Nanobody design review for a DUF1801 domain-containing protein

The target was a DUF1801 domain-containing protein from Bacteroidota.

Target sequence: MVSIKSKEIEDYVNGLTDLQKELVLAIRDAVLSADERIQESIKWSSIAFFNKKNICGFRVAKAHVTLLFMEGASLSDTYNILQGNGAKARIYKLTNVSEINSKALAELVNESLDKGM

Starting nanobody, numbered sequentially rather than by an antibody scheme: QVQLVESGGGSVQAGGSLRLSCAASGVTDSINAMGWFRQAPGKQREFVAAINTGTGYTYYADSVKGRFTITRDNAKNTMYLQMDSLKPEDTAVYYCNADVEVDGVNFEDYWGQGTQVTVSS

Predicted structure:
């Protein structure tokens, strides 16, 4: 599990319900573990992951968590985990930790970095 | 069709208070977050405050922290910004923003028309 070093992120996580916290922390661990260059901060009231630009960020609901990839349409998504039909953004929606495909997330994060994000 | 309508703007003297409201209508799925931005003449639009509807988390720009309070009416898709201890530098057009889930698979940002806040010294 990747430690939380920011007071702001710690406060955010401590405000989550048990379900939200479980999902957020598991997804966060998968994203941050994909590459050491990935940074995190609170942006617009949720955790966002970035290097040079925002790569993905959370949208947290009561019964599910969505990870939004800002440039998801440009990613190969070989595990076919992304949804959406907008011009750029795609989402990965999850209701439980057993749905998390860490290998797919690592692929998406690594491709985002290779594309200069 | 999602629409955001601001109200509550106006003129006050420094040290005064105003309360802005933003009512969202036409939401078919859910609102992820709502927030306030402001733009003074000749400046870029800047973040003021936001509230996440799923978690209740609130976030404030340093320039307004301790003076402004964002809240949400859980029944009405309405957000409020209580602005206390107002300063002339708070003078701006204040815009409501919402990040809304649409069609179950997309998120879109919506903006209100803006409401003028003027703080005179």
């Amino acid at each position: 599990m990747v430690s939380i070093k920011s007071k702001e992120i710690e406060d955010y996580v401590n405000g989550l319900t048990d379900l939200q916290k479980e999902l957020v922390l598991a997804i966060r661990d998968a994203v941050l573990s994909a590459d050491e260059r990935i940074q995190e901060s609170i942006k617009w009231s949720s955790i966002a992951f970035f290097n040079k630009k925002n790569i993905c960020g959370f949208r947290v609901a009561k019964a599910h968590v969505t990870l939004l990839f800002m440039e998801g349409a440009s990613l190969s998504d070989t595990y076919n985990i992304l949804q959406g039909n907008g011009a750029k953004a795609r989402i990965y929606k999850l209701t439980n930790v057993s749905e998390i495909n860490s290998k797919a997330l690592a692929e998406l994060v690594n491709e985002s970095l290779d594309k200069g994000m | 069709q999602v629409q955001l309508v601001e109200s509550g703007g106006g003129s006050v003297q420094a040290g005064g208070s105003l309360r802005l409201s933003c009512a969202a209508s036409g939401v078919t799925d859910s609102i992820n977050a709502m927030g306030w931005f402001r733009q003074a003449p000749g400046k870029q639009r800047e973040f003021v405050a936001a509230i996440n509807t799923g978690t209740g988390y609130t976030y404030y720009a340093d320039s307004v922290k301790g003076r402004f309070t964002i809240t949400r009416d859980n029944a009405k898709n309405t957000m409020y910004l209580q602005m206390d201890s107002l300063k002339p530098e708070d003078t701006a057009v204040y815009y409501c923003n919402a990040d809304v889930e649409v069609d179950g698979v997309n998120f879109e940002d919506y903006w209100g028309q803006g409401t003028q806040v003027t703080v005179s010294s």

All structures and binding outcomes described here were computed predictions, and none was measured.

In the first round, Phe107Asp in the nanobody's CDR3 made a far poorer predicted binder. The phenyl ring had rested against the target's Arg59, Thr66, Leu68 and Ile91, whereas the variant could not be placed reliably. A short, charged side chain probably could not cover this largely nonpolar strand surface. The starting sequence remained the working design.

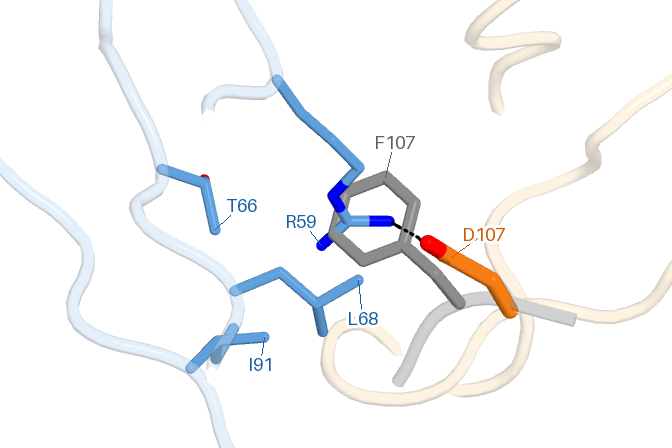
Phe107Asp, with the old side chain in gray, the new one in orange, and target residues Arg59, Thr66, Leu68 and Ile91 in blue. The close-ups each come from a single predicted structure, whose polar contacts are dashed; only those that persist from model to model count as bonds in the text.

Round 2 tried Asn52Asp in CDR2, which ranked far worse and was dropped. The asparagine had only grazed target Ser45 and Val60, and the aspartate variant had no dependable binding position. Since the two side chains are nearly the same size, the likely problem was a negative charge at a site with no evident partner for it.

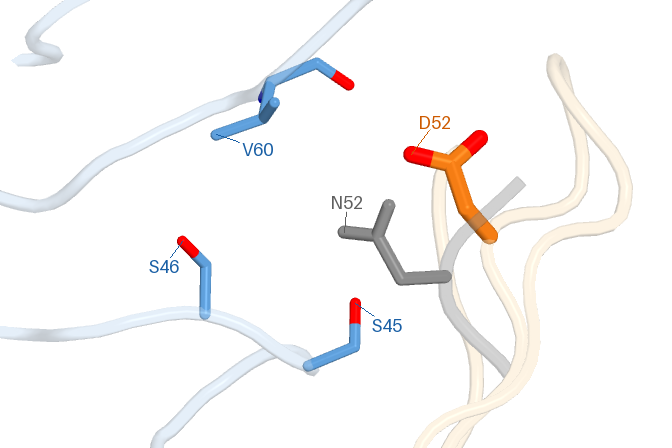
Asn52Asp beside target residues Ser45, Ser46 and Val60.

Val105Thr, in CDR3, was predicted to be tolerated in round 3, ranking about level with the working design. Valine had lain against target Gln83 and Gly84, while the similarly shaped but more polar threonine kept only Gly84. Elsewhere, binder Tyr57 lost contact with target Ile42, binder Phe107 with target Thr66, and binder Asn106 lost its hydrogen bond to the target's Asn85 backbone. The ranking did not reflect these losses, and valine was retained.

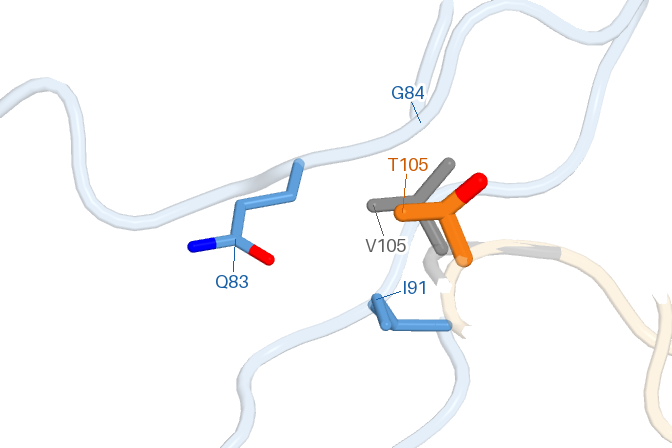
Val105Thr with target residues Gln83, Gly84 and Ile91.

At the same position, Val105Asp ranked worse in round 4 and was set aside. Valine's contacts with target Gln83 and Gly84 gave way to an uncertain complex. Aspartate is costly to strip of water, which may have made it a poor replacement for a hydrocarbon lying against this loop.

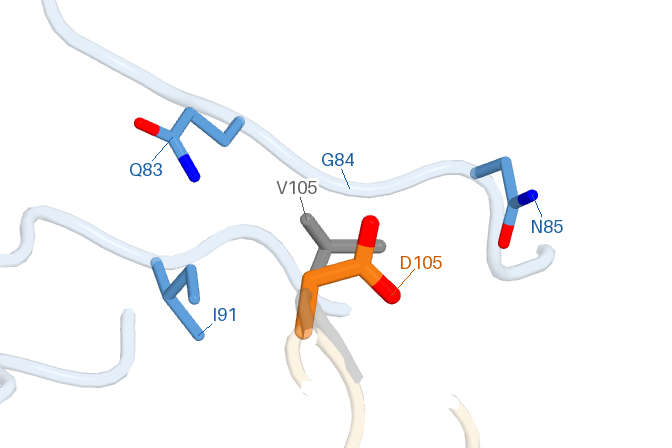
Val105Asp near target residues Gln83, Gly84, Asn85 and Ile91.

Round 5 introduced Glu101Trp in CDR3, a substitution predicted to be severely damaging. Glutamate had formed a salt bridge with target Lys93, and no trustworthy arrangement emerged for the variant. The lost charge pairing, the bulk of the indole ring, or both could have been responsible. Glutamate stayed.

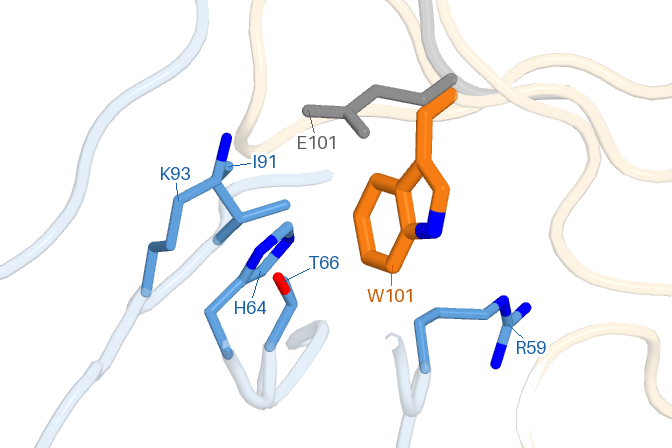
Glu101Trp, with the variant laid onto the earlier design's pose, among target residues Arg59, His64, Thr66, Ile91 and Lys93.

In round 6, Asn106Asp in CDR3 gave a better predicted binder, which became the working design. Asparagine had hydrogen-bonded to the side chain and backbone of target Asn85. Aspartate instead bonded to the backbone of both Asn85 and Gly86. A carboxylate can accept hydrogen bonds from neighbouring backbone NH groups, which plausibly suited this target loop.

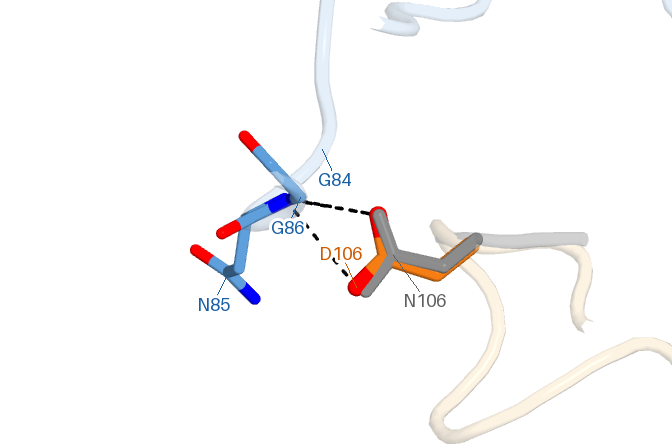
Asn106Asp at target residues Gly84, Asn85 and Gly86.

Round 7 repeated Val105Thr, now alongside Asp106, and it ranked worse. Valine had still been lying against target Gln83 and Gly84, but this time the threonine variant could not be positioned with confidence, so contacts could not explain the difference from round 3. The new neighbour may have made the loop less forgiving. Valine was again kept.

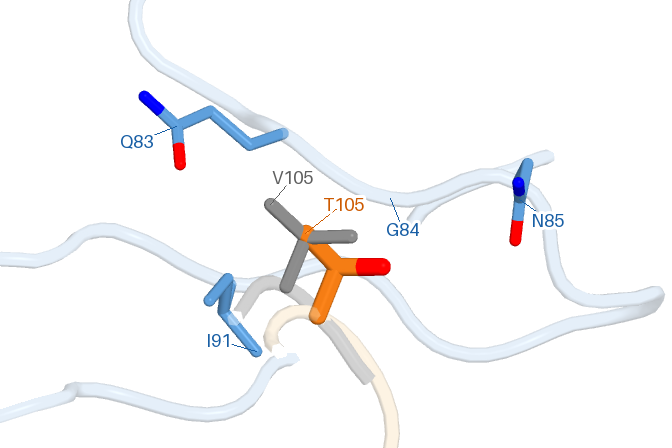
Val105Thr beside target residues Gln83, Gly84, Asn85 and Ile91.

Gly54Ala in CDR2 left the ranking essentially unchanged in round 8 and was not adopted. The glycine backbone had made a hydrogen bond to target Gln20, whereas alanine touched target Ala61 instead. In this setting, a small nonpolar contact may have offset the lost polar one.

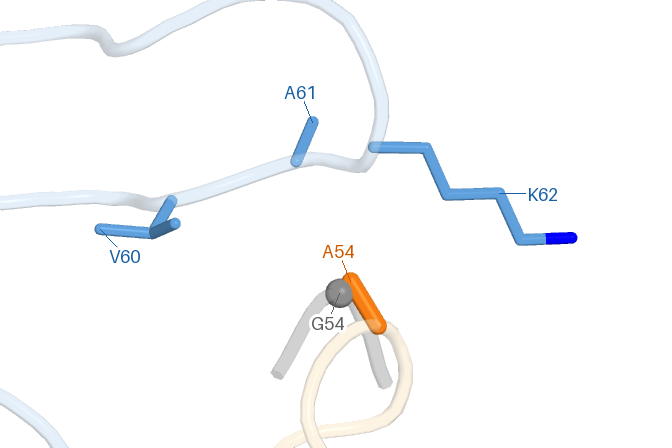
Gly54Ala with target residues Val60, Ala61 and Lys62.

Round 9 brought Asn52Ser, which was predicted to be advantageous and was carried forward with Asp106. Like asparagine, serine made only glancing contact with target Ser45 and Val60, so the contacts did not account for the gain. Taken with the aspartate result, it suggested that this CDR2 site preferred a small, uncharged side chain.

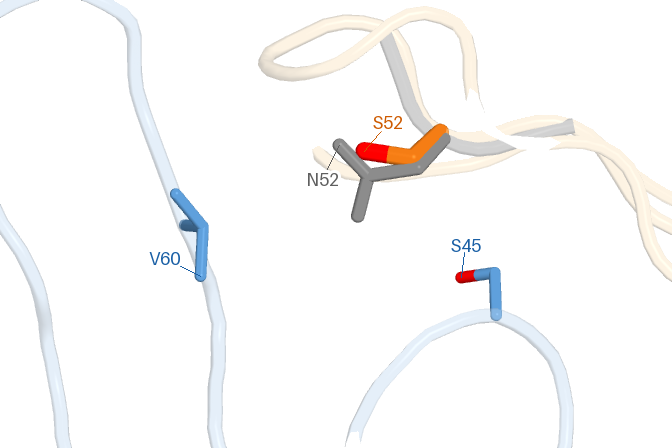
Asn52Ser next to target residues Ser45 and Val60.

Asp99Glu in CDR3 ranked better in round 10 and joined the working design. Going into this round, aspartate had touched target Trp44 and formed a salt bridge with target Arg59. Glutamate kept the bridge and lay against Arg59 rather than Trp44, while binder Phe107 lost contact with target Leu68. The extra methylene perhaps let the charges meet in a more comfortable geometry.

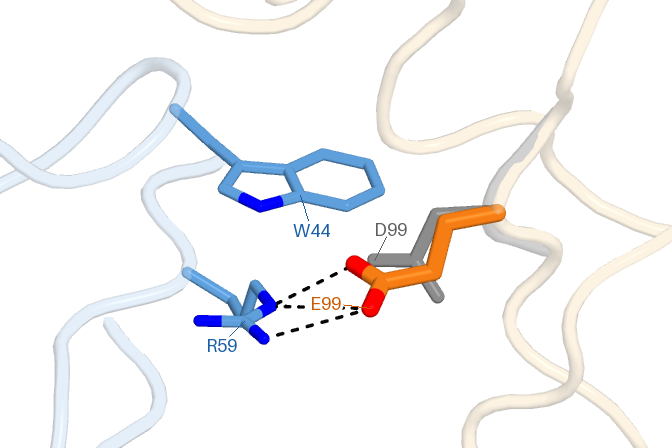
Asp99Glu with target residues Trp44 and Arg59.

In round 11, Tyr57Leu in CDR2 produced a poorer predicted binder and was discarded. Tyrosine had contacted target Tyr12, Ile42 and Ser45. Leucine held on to Tyr12 and reached Gly15 in the same helix, but gave up Ile42 and Ser45. Hydrophobicity alone seemed insufficient where a flat ring had spanned the site.

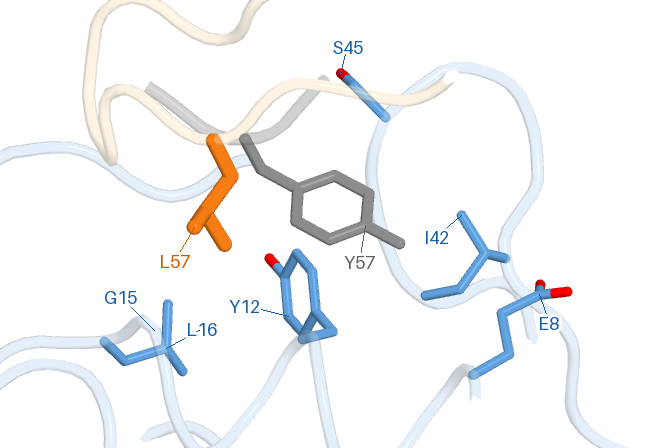
Tyr57Leu among target residues including Tyr12, Gly15, Ile42 and Ser45.

Round 12 returned to Gly54Ala, which now ranked far worse, so glycine stayed. As before, the backbone hydrogen bond to target Gln20 was exchanged for contact with target Ala61, leaving the changed outcome unexplained by contacts. The binder had acquired Ser52 and Glu99 since round 8, and either might have made it more reliant on glycine's backbone freedom.

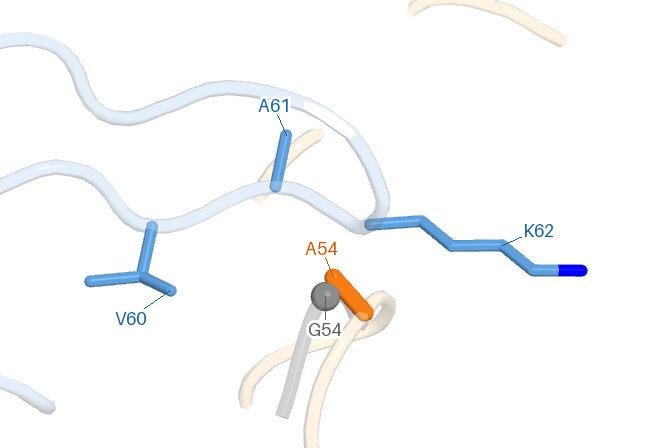
Gly54Ala alongside target residues Val60, Ala61 and Lys62.

Tyr57Gln was predicted to be damaging in round 13 and was not kept. Glutamine stayed against target Tyr12 and added a hydrogen bond to its backbone, but lacked tyrosine's contacts with target Ile42 and Ser45. As with leucine, a new interaction on the helix apparently did not repay the loss of the wider footprint.

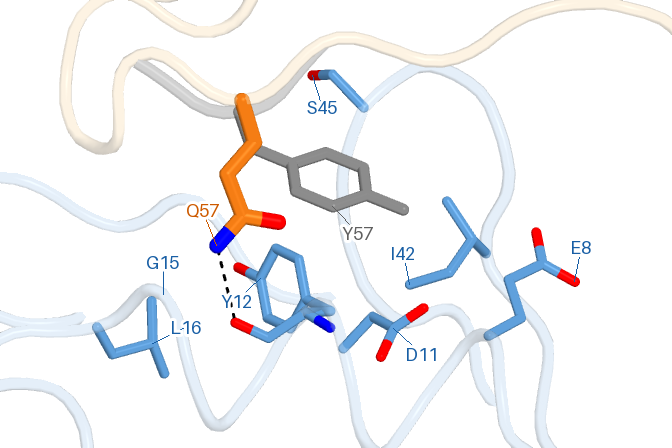
Tyr57Gln with target residues including Asp11, Tyr12, Ile42 and Ser45.

Round 14 tested Tyr57Phe, and this better predicted binder became the working design. Phenylalanine preserved the ring's contacts with target Tyr12, Ile42 and Ser45, and nearby binder Tyr59 gained a hydrogen bond to target Glu8. Together, the substitutions at position 57 pointed to the aromatic ring as the useful part. Removing its hydroxyl may have eased burial or let the neighbouring tyrosine settle differently.

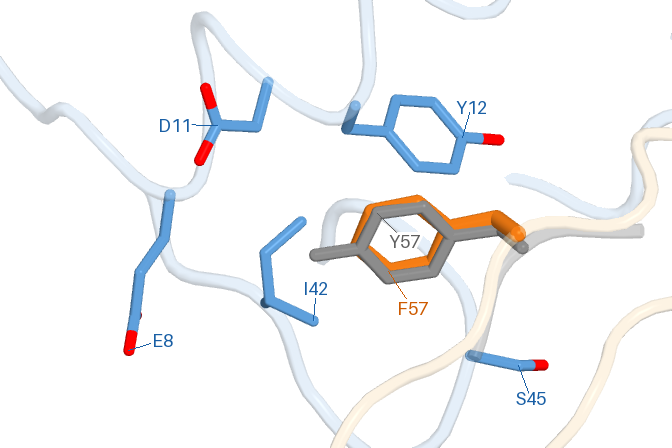
Tyr57Phe amid target residues Glu8, Asp11, Tyr12, Ile42 and Ser45.

With Gly104Asp in CDR3, round 15 yielded a variant that ranked worse. The backbone hydrogen bond from this position to target Lys93 survived, but aspartate added no salt bridge to that lysine, and binder Tyr59 lost its hydrogen bond to target Glu8. Replacing glycine may have strained the loop or shifted how the nanobody sat. Glycine was retained.

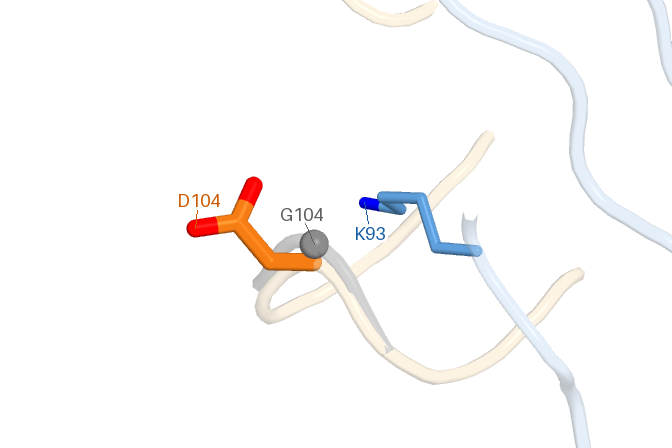
Gly104Asp near target residue Lys93.

Round 16 restored a starting residue with Ser52Asn, giving a poorer predicted binder. Both side chains again only brushed target Ser45 and Val60. Although the contacts offered no reason, the preference for serine held with Glu99 and Phe57 present in the binder, and Ser52 stayed.

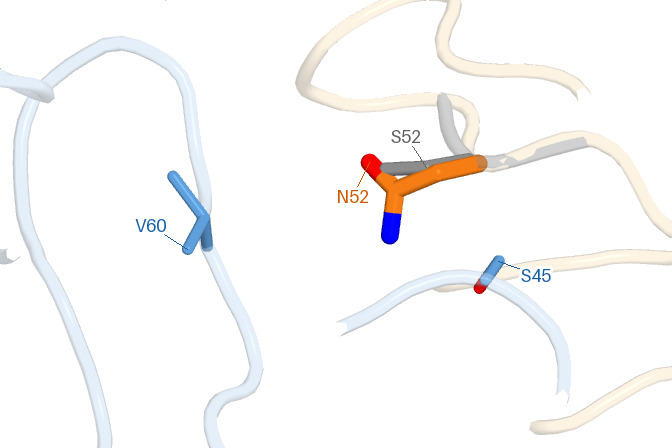
Ser52Asn beside target residues Ser45 and Val60.

Ala33Tyr in CDR1 was predicted to be strongly damaging in round 17 and was rejected. Alanine had been just within reach of target Ser45, and the much larger tyrosine made only marginal contact with Ser45 and Arg59. The ring may have crowded neighbouring binder residues without finding a useful surface on the target.

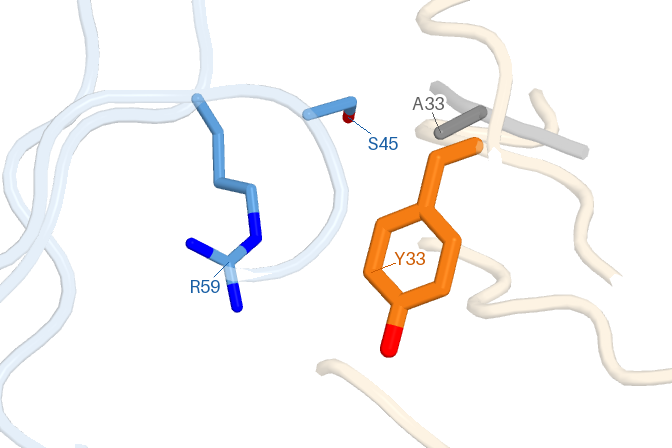
Ala33Tyr with target residues Ser45 and Arg59.

In round 18, Asn32Gly, also in CDR1, ranked far worse and was left behind. Asparagine had leaned on target Arg59, while glycine made no consistent contact with the target. Losing that support, possibly along with a loosening of the loop, was a plausible cause.

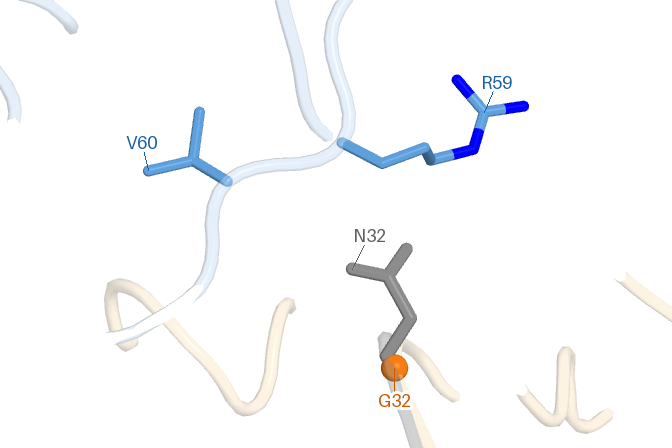
Asn32Gly near target residues Arg59 and Val60.

Round 19 tried Val105Trp, which made a poorer predicted binder and was not adopted. Tryptophan kept valine's contacts with target Gln83 and Gly84 and also reached Ile91. However, binder Asp106 no longer rested against target Asn85 or hydrogen-bonded to the backbone of Asn85 and Gly86. The larger ring seemed to gain its contact at its neighbour's expense.

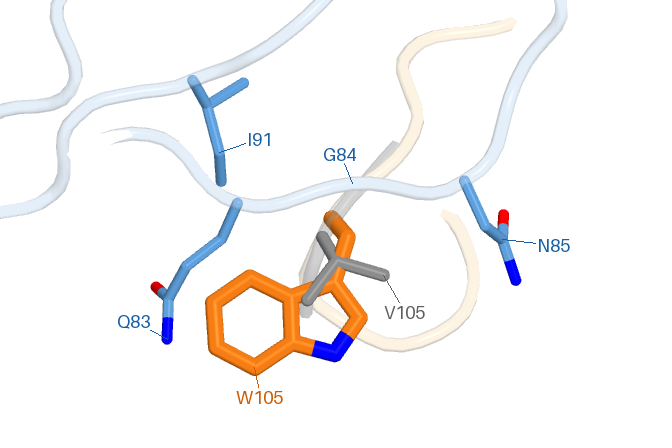
Val105Trp among target residues Gln83, Gly84, Asn85 and Ile91.

The best design overall was the working design from round 14, carrying Asn52Ser, Tyr57Phe, Asp99Glu and Asn106Asp. It ranked far better than the starting nanobody, and its interface was predicted with confidence.

Final sequence: QVQLVESGGGSVQAGGSLRLSCAASGVTDSINAMGWFRQAPGKQREFVAAISTGTGFTYYADSVKGRFTITRDNAKNTMYLQMDSLKPEDTAVYYCNAEVEVDGVDFEDYWGQGTQVTVSS

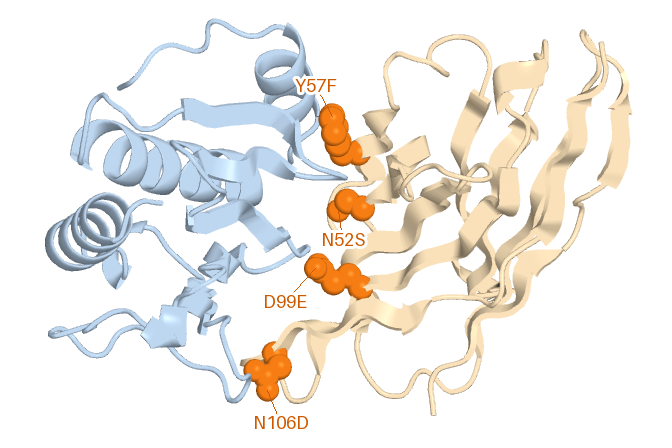
The whole final complex, with the target in pale blue, the binder in pale orange and the side chains that differ from the start as orange spheres.

Overall, the predictions favored conservative refinements. In CDR3, they favored Glu99 and Glu101 paired with target Arg59 and Lys93, respectively, and Asp106 bonded to the backbone of target Asn85 and Gly86. They also favored the ring of Phe107 against target Arg59, Thr66 and Ile91, and a compact, nonpolar Val105 against target Gln83 and Gly84. In CDR2, the preferences were a small, neutral serine at 52 and an aromatic ring at 57, best as phenylalanine, spanning target Tyr12, Ile42 and Ser45. In CDR1, they favored keeping Asn32 against target Arg59.

Other modelled contacts were never tested by substitution. Binder Phe37, Phe47, Ala50 and Tyr59 gathered around target Trp44, binder Thr55 met target Leu16 and Val60, and binder Tyr59 and Lys65 engaged target Glu8, which also lay near the like charge of binder Asp62.

The predictions argued against aspartate at binder positions 52, 104, 105 and 107, large aromatics at 33, 101 and 105, and leucine or glutamine at 57. They favored leaving binder Gly54 and Gly104 in place, with their backbones bonded to target Gln20 and Lys93. Gly54Ala and Val105Thr were also best avoided, since each appeared harmless on an earlier design but ranked lower once other residues had changed.